Designing a nanobody against N-acetylmuramoyl-L-alanine amidase

The starting design is a nanobody with this sequence: QVQLQESGGGLVQAGGSLRLSCAASGTTLSIYYMGWYRQAPGKERELVAGIFSNGNIEYADSVKSRFTISRDNAKNTVYLQMNSLKPEDTAVYYCAAELQVINPTLYWGQGTQVTVSS

Its target is N-acetylmuramoyl-L-alanine amidase, possibly a single domain of it: MATPITAKALLEALDKEGVKVDEVRNWREHNRNQQGPWGPVHGIMIHHTVTSGAKETVDLVYDGRSDLPGPLAHGCITKDGTVHLTGHGRANHAGTGDGDVLRAVIAERSTPDPNEQDTDGNTHFYGFECENLGDGDDPWPDEQIDAIVRASAALCRHHGWNARSVIGHLEWTNQKTDPRGFTMDALRKKITERLK

Structure prediction before any mutation:
Amino acid sequence: MATPITAKALLEALDKEGVKVDEVRNWREHNRNQQGPWGPVHGIMIHHTVTSGAKETVDLVYDGRSDLPGPLAHGCITKDGTVHLTGHGRANHAGTGDGDVLRAVIAERSTPDPNEQDTDGNTHFYGFECENLGDGDDPWPDEQIDAIVRASAALCRHHGWNARSVIGHLEWTNQKTDPRGFTMDALRKKITERLK
Amino acid sequence: QVQLQESGGGLVQAGGSLRLSCAASGTTLSIYYMGWYRQAPGKERELVAGIFSNGNIEYADSVKSRFTISRDNAKNTVYLQMNSLKPEDTAVYYCAAELQVINPTLYWGQGTQVTVSS
Repeated sequence: MATPITAKALLEALDKEGVKVDEVRNWREHNRNQQGPWGPVHGIMIHHTVTSGAKETVDLVYDGRSDLPGPLAHGCITKDGTVHLTGHGRANHAGTGDGDVLRAVIAERSTPDPNEQDTDGNTHFYGFECENLGDGDDPWPDEQIDAIVRASAALCRHHGWNARSVIGHLEWTNQKTDPRGFTMDALRKKITERLK
Repeated sequence: QVQLQESGGGLVQAGGSLRLSCAASGTTLSIYYMGWYRQAPGKERELVAGIFSNGNIEYADSVKSRFTISRDNAKNTVYLQMNSLKPEDTAVYYCAAELQVINPTLYWGQGTQVTVSS
């Protein structure tokens, strides 16, 4: 059972991966721990934001919206390849999804198609919200993809996970489509190569 | 709550055409991503075509140039025109809707069967 990474250890892990990091406001104390459990952790969930503009995107991920209070992720990864740390603790990103998917993530196996909403993903997954409109016409810069890979690798090294512990929101529940514009198989290949 | 109702499925010979319709209620489609997905027996549900609120369109490679997605906002309806149908296109076809905001929910219709005979 994996205990969530501490804020200090996360900063050290990201630094070792050579990732540009921005600590947003009071991120260390910014969480949803009063609304539900945090941990044990088993993986990383990748999202896109349906936004454009680094500052506006980071502010949205930190603050949330009235019907979805922030933090909406542990990190917001903008197009320039910066990982903006937006919360530490329970984050409001994954929602409910399929317990069979969680079991596959724990076992580090290929995930089945999600078809249930019976398990709280906010308890068990770190979340990265990655700046992209998700509209079929917003490219993913190489620097941004590289940052997503390195941030994922940082957490995978810390926990002794392989790339099967990294899933997209669309792999967690059939009620979500993110990320769009790259495949999770392609991203996991890059993470595997990095972890070598 | 968004409700989606597909129609237009059926049995068709290879090389034929069908037009699927998806009528929405409970919302105005103009602010949504609308997509068509399909699922053949024993296979994963896959994207076929999608149309974004800004008018951008995406297609699966396997259906490019044969299928056309379109939207009629006045009728609150999205269409999938399927031409040059192949037996491999046999599946249950699902309409889906997604409001284009951070962390949205994808809503599903109940599906319509398309069967392409050789």

The binder's CDR3 loop rests I102 against target T49, L60, L72 and E129, then runs along target Q175 to T177. CDR2 meets the target loop around D135, while CDR1 touches target R180. Numbering is sequential along each chain rather than by an antibody scheme, and residues belong to the binder unless marked as the target's.

Structures are computed, not measured, as is each verdict on whether an edit strengthens, weakens or maintains binding. Each round is compared with the template, the best design so far.

1. Problem: N54 hydrogen-bonds to target D135, and I102 touches target L60 and L72. What do N54D and I102V do together? Solution: The design ranks far lower, with no reliable pose. Aspartate may repel target D135 and valine may underfill the hydrophobic site, but their effects cannot be separated.

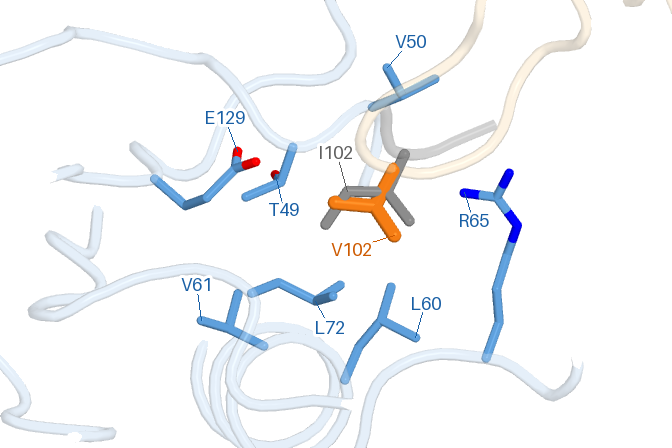
I102V near target T49, L60 and L72, with the old side chain gray, the new one orange and target residues blue. Only one of the repeated predictions is pictured each time, with dashes for its possible hydrogen bonds; the text goes by what most predictions agree on, which may be fewer bonds.

2. Problem: In CDR3, L106 lies against target Q175 and T177 and pairs backbones with the former. How does L106T fare? Solution: It ranks far lower, and its placement is uncertain. Shorter, more polar threonine probably cannot replace leucine's packing.

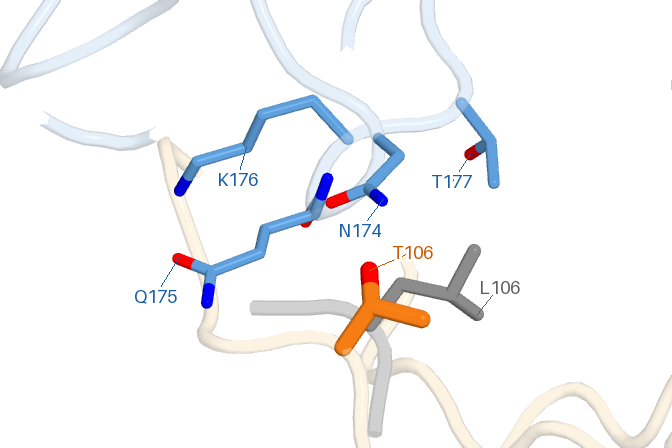
L106T, overlaid on the earlier pose, near target Q175 and T177.

3. Problem: E98 in CDR3 hydrogen-bonds to target T177 and forms a salt bridge with target R180. What follows from E98Q? Solution: The variant ranks lower and lacks a dependable pose. Glutamine is similar in size but neutral, suggesting that the charge matters.

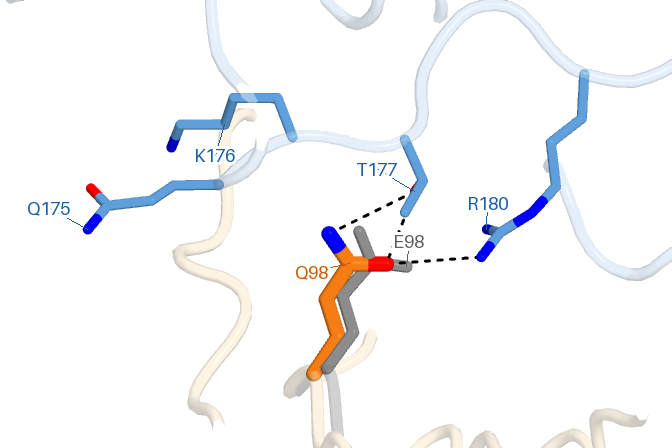
E98Q near target T177 and R180.

4. Problem: N56 in CDR2 hydrogen-bonds to the backbone of target D135. What happens with N56G? Solution: It ranks far lower, with no trustworthy placement. Glycine removes the bonding side chain and may also loosen the loop.

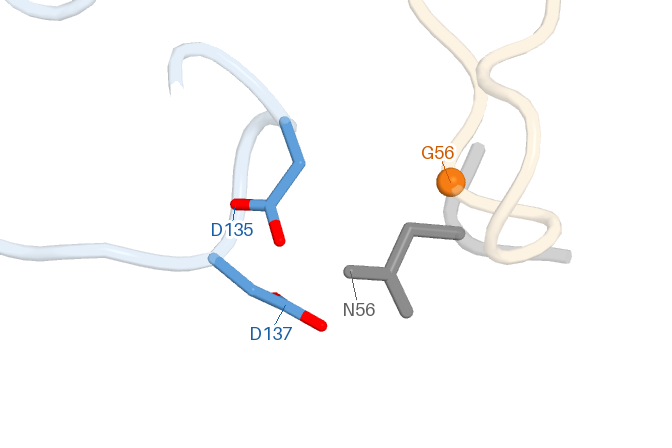
N56G near target D135 and D137.

5. Problem: F52 in CDR2 covers target D135, G136 and R180, while I102 meets target L60 and L72. How do F52N and I102L compare with the template? Solution: The pair ranks far lower, leaving the pose unresolved. Lost aromatic packing, altered branching at 102 or both could be responsible.

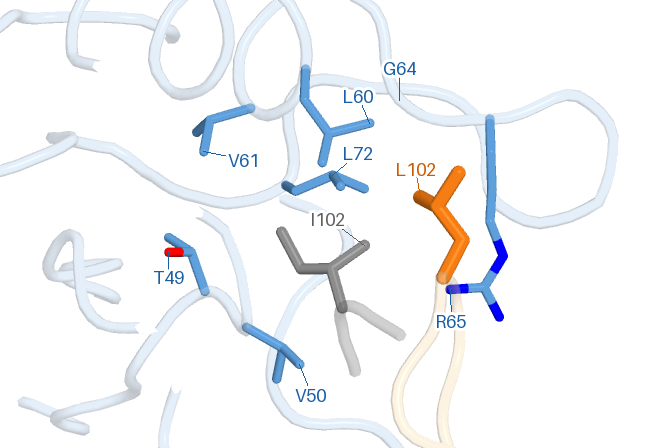
I102L, overlaid on the earlier pose, near target T49, L60 and L72.

6. Problem: N103 in CDR3 touches target L68 and hydrogen-bonds to target K176 and the target H93 backbone. What does N103E do? Solution: The result ranks far lower and cannot be placed reliably. Despite the nearby lysine, glutamate may be too long, and its side chain cannot donate a hydrogen bond as asparagine's can.

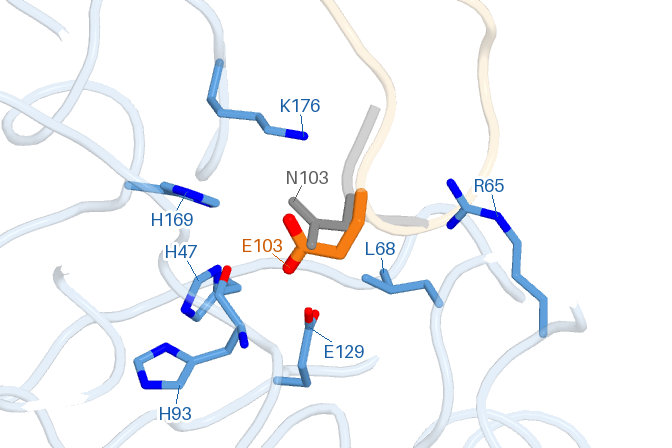
N103E near target L68, H93, E129 and K176.

7. Problem: Y32 in CDR1 has no consistent contact with the target. What comes of Y32H? Solution: It ranks far higher and becomes the template. H32 packs against target V50 and D135 and hydrogen-bonds to the target L133 backbone, so the smaller ring seems to fit where tyrosine does not. P104 also gains target V50, although Y33 loses its packing with target R180, F52 its contact with target G136, and W108 its bond to target N174.

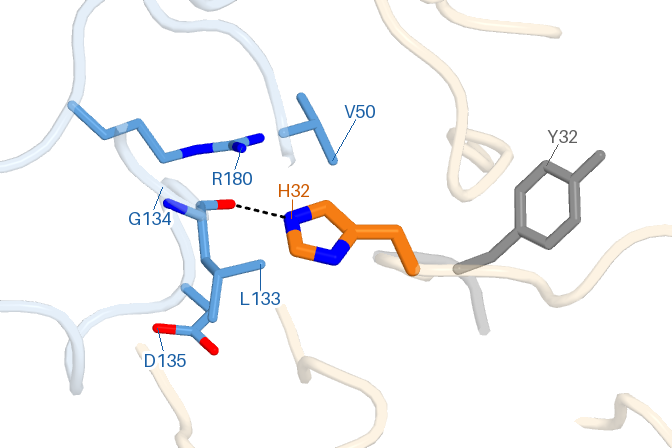
Y32H, with the old binder overlaid on the new pose, near target V50, L133 and D135.

8. Problem: Y33 in CDR1 now only grazes target R180, and Q100 in CDR3 hydrogen-bonds to the target V50 backbone. What about Y33H with Q100N? Solution: Together they rank far lower. H33 brushes target G134 and R180, N100 merely skims target V50, and H32 loses its packing and hydrogen bond. The shorter amide may fail to reach the backbone, though neither edit is tested alone.

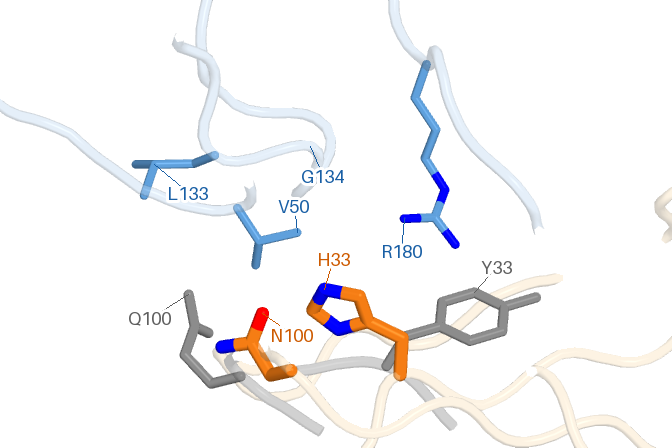
Y33H and Q100N near target V50, G134 and R180.

9. Problem: F52 rests against target D135 and R180. How does F52H fare? Solution: This edit ranks lower. Histidine keeps the packing and adds hydrogen bonds to target R180 and the target G134 backbone, so the contacts do not explain the drop. Burying a more polar ring may cost more than those bonds return.

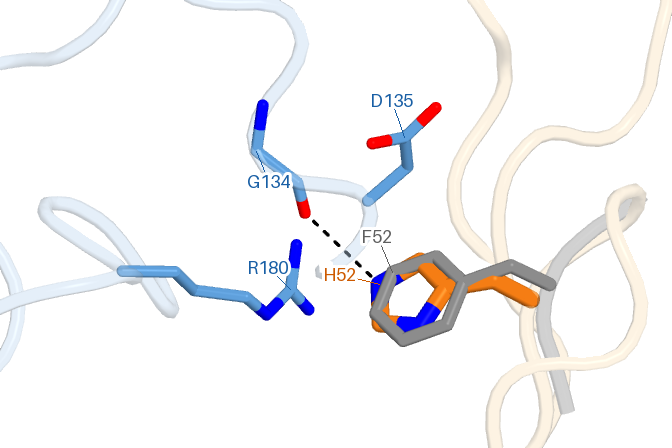
F52H near target G134, D135 and R180.

10. Problem: I102 packs by target L60 and L72, with a backbone hydrogen bond to target R65, and L106 lies along target Q175 and T177. What do I102P and L106V do? Solution: They rank far lower, and no convincing pose emerges. Proline constrains the backbone and valine shortens the side chain, so either could disturb CDR3's fit.

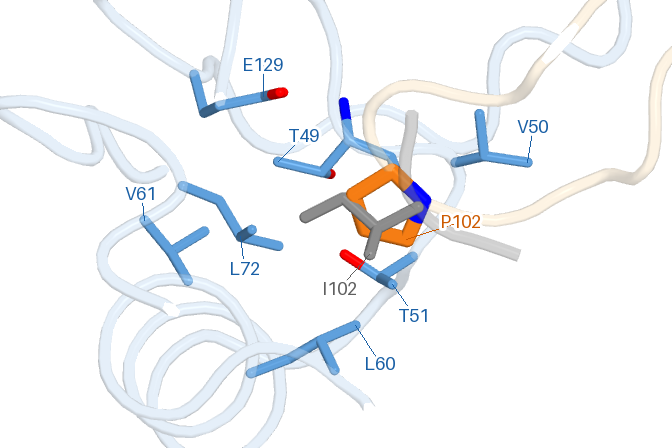
I102P near target T49, L60 and L72.

11. Problem: I102 contacts target T49, L60, L72 and E129. What happens with I102F alone? Solution: The design ranks lower. The ring keeps those partners and reaches target V61, but the bond to target R65 disappears. N103 trades target L68 and H93 for target T49 and E129, and H32 loses its bond to target L133. The extra bulk appears to shift the surrounding interface.

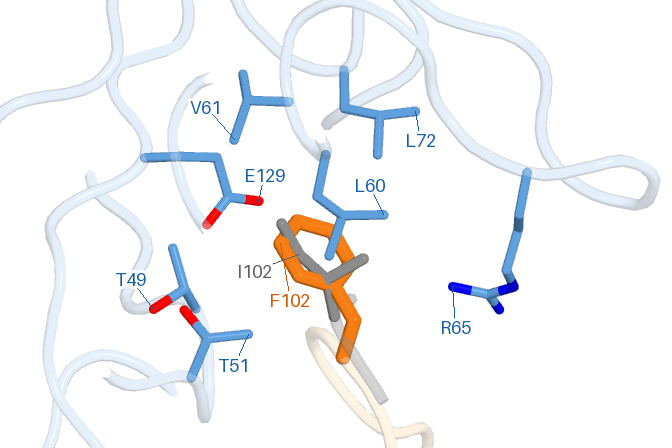
I102F near target L60, V61, R65 and L72.

12. Problem: In CDR1, L29 makes no lasting target contact and Y33 grazes target R180. How do L29F and Y33H fare? Solution: The pair ranks higher, and both enter the template. Neither position changes its contacts, but new hydrogen bonds join N54 to the target D135 backbone, T105 to target K176, and W108 to target Q175. The benefit may be indirect, through loop shape, and cannot be assigned to either edit. It does make Q100N the likelier liability in round 8.

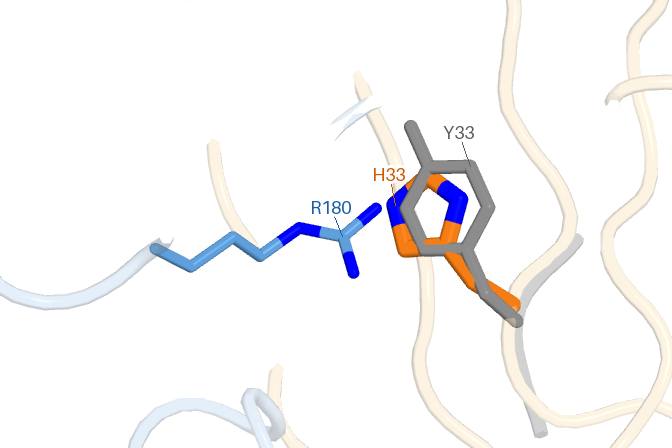
Y33H near target R180.

13. Problem: In CDR3, V101 lightly touches target T49, V50 and R65, and T105 hydrogen-bonds to target K176. What follows from V101R and T105S? Solution: This variant ranks higher and is the new template. R101 forms a salt bridge with target D67 and lies against target R65 despite their like charges. S105 keeps its bond, while N103 gains a backbone bond to target R65 and loses its bond to target H93. The salt bridge plausibly helps, but serine may contribute too.

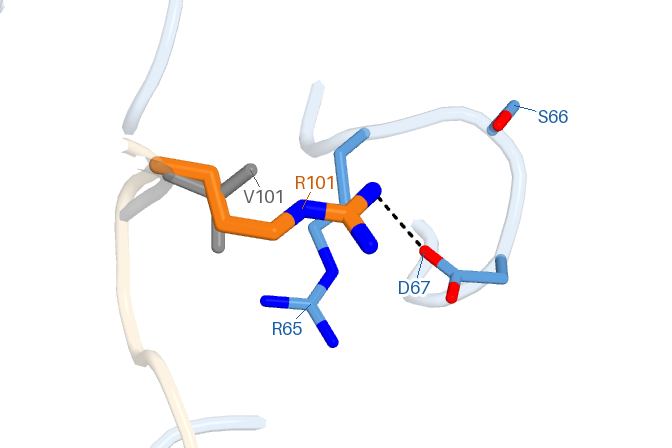
V101R near target R65, S66 and D67.

14. Problem: N56 bonds to the target D135 backbone, and S105 to target K176. What do N56D and S105T do? Solution: The combination ranks far lower. D56 sits near the like charge of target D137, and T105 keeps its bond. N54 loses packing with target D135, and the bonds from N103 to target R65 and W108 to target Q175 vanish. Repulsion is a reasonable suspect, since earlier templates carry T105, but it is not isolated here.

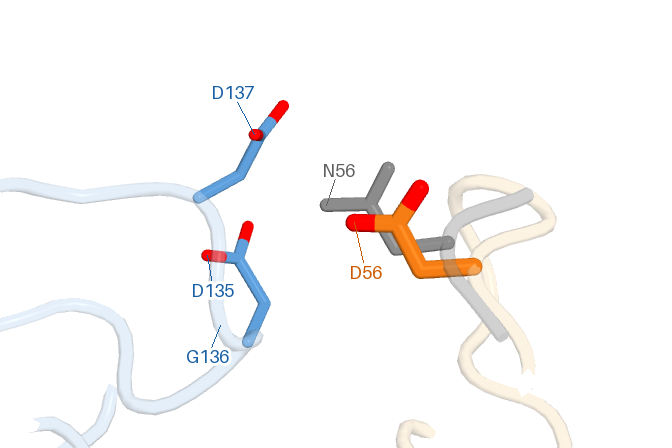
N56D near target D135, G136 and D137.

15. Problem: N56 bonds to the target D135 backbone, while E98 engages target T177 and R180. What about N56G with E98S? Solution: The design ranks far lower, without a settled pose. Both edits remove groups that make polar contacts, consistent with rounds 3 and 4, though their shares are unknown.

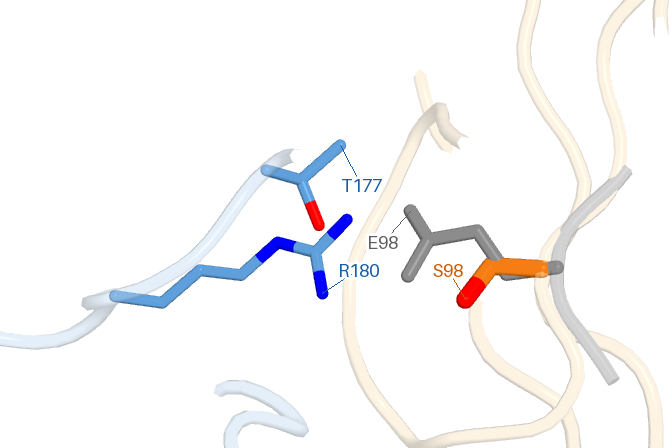
E98S, overlaid on the earlier pose, near target T177 and R180.

16. Problem: R101 leans on target R65 and pairs with target D67. How does R101K compare? Solution: Lysine ranks lower. It keeps both contacts, but N103 loses its backbone bond to target R65. Charge alone seems insufficient, and arginine's broad, flat tip may position the neighboring residues better.

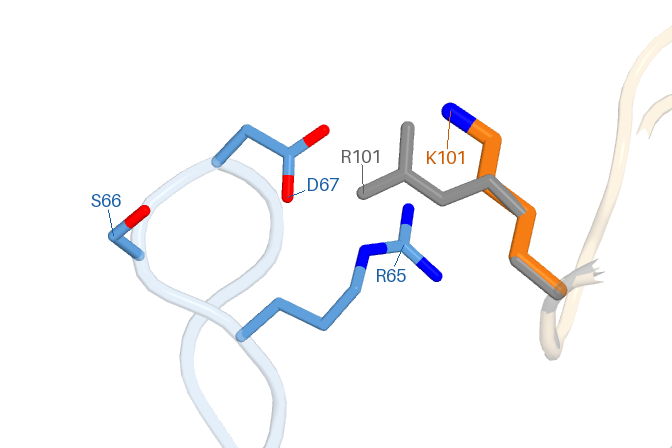
R101K near target R65, S66 and D67.

The best design is the template from round 13, carrying L29F, Y32H, Y33H, V101R and T105S. It ranks far higher than the start, and its interface is predicted with confidence.

Its sequence is: QVQLQESGGGLVQAGGSLRLSCAASGTTFSIHHMGWYRQAPGKERELVAGIFSNGNIEYADSVKSRFTISRDNAKNTVYLQMNSLKPEDTAVYYCAAELQRINPSLYWGQGTQVTVSS

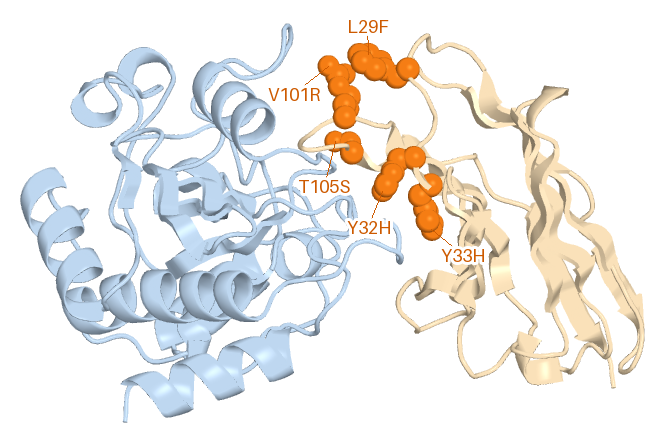
The final complex, with the target pale blue, the binder pale orange and side chains that differ from the start as orange spheres.

Against this target, the predictions favor a CDR3 that combines hydrophobic packing with matched charges. They prefer isoleucine at 102 against target L60 and L72, and leucine at 106 along target Q175 and T177. Glutamate at 98 pairs with target R180 and arginine at 101 with target D67, while N103, the P104 backbone and a small hydroxyl side chain at 105 hold target K176. Around target D135, they favor histidine at 32, phenylalanine at 52 and neutral asparagines at 54 and 56. F29, H33 and S105 are supported only as members of pairs.

The predictions disfavor a new acid at 103, extra bulk at 102, a polar ring at 52, a neutral residue at 98, and smaller side chains at 56 or 106. Paired edits also caution against acids facing target D135 and D137, and against shortening Q100.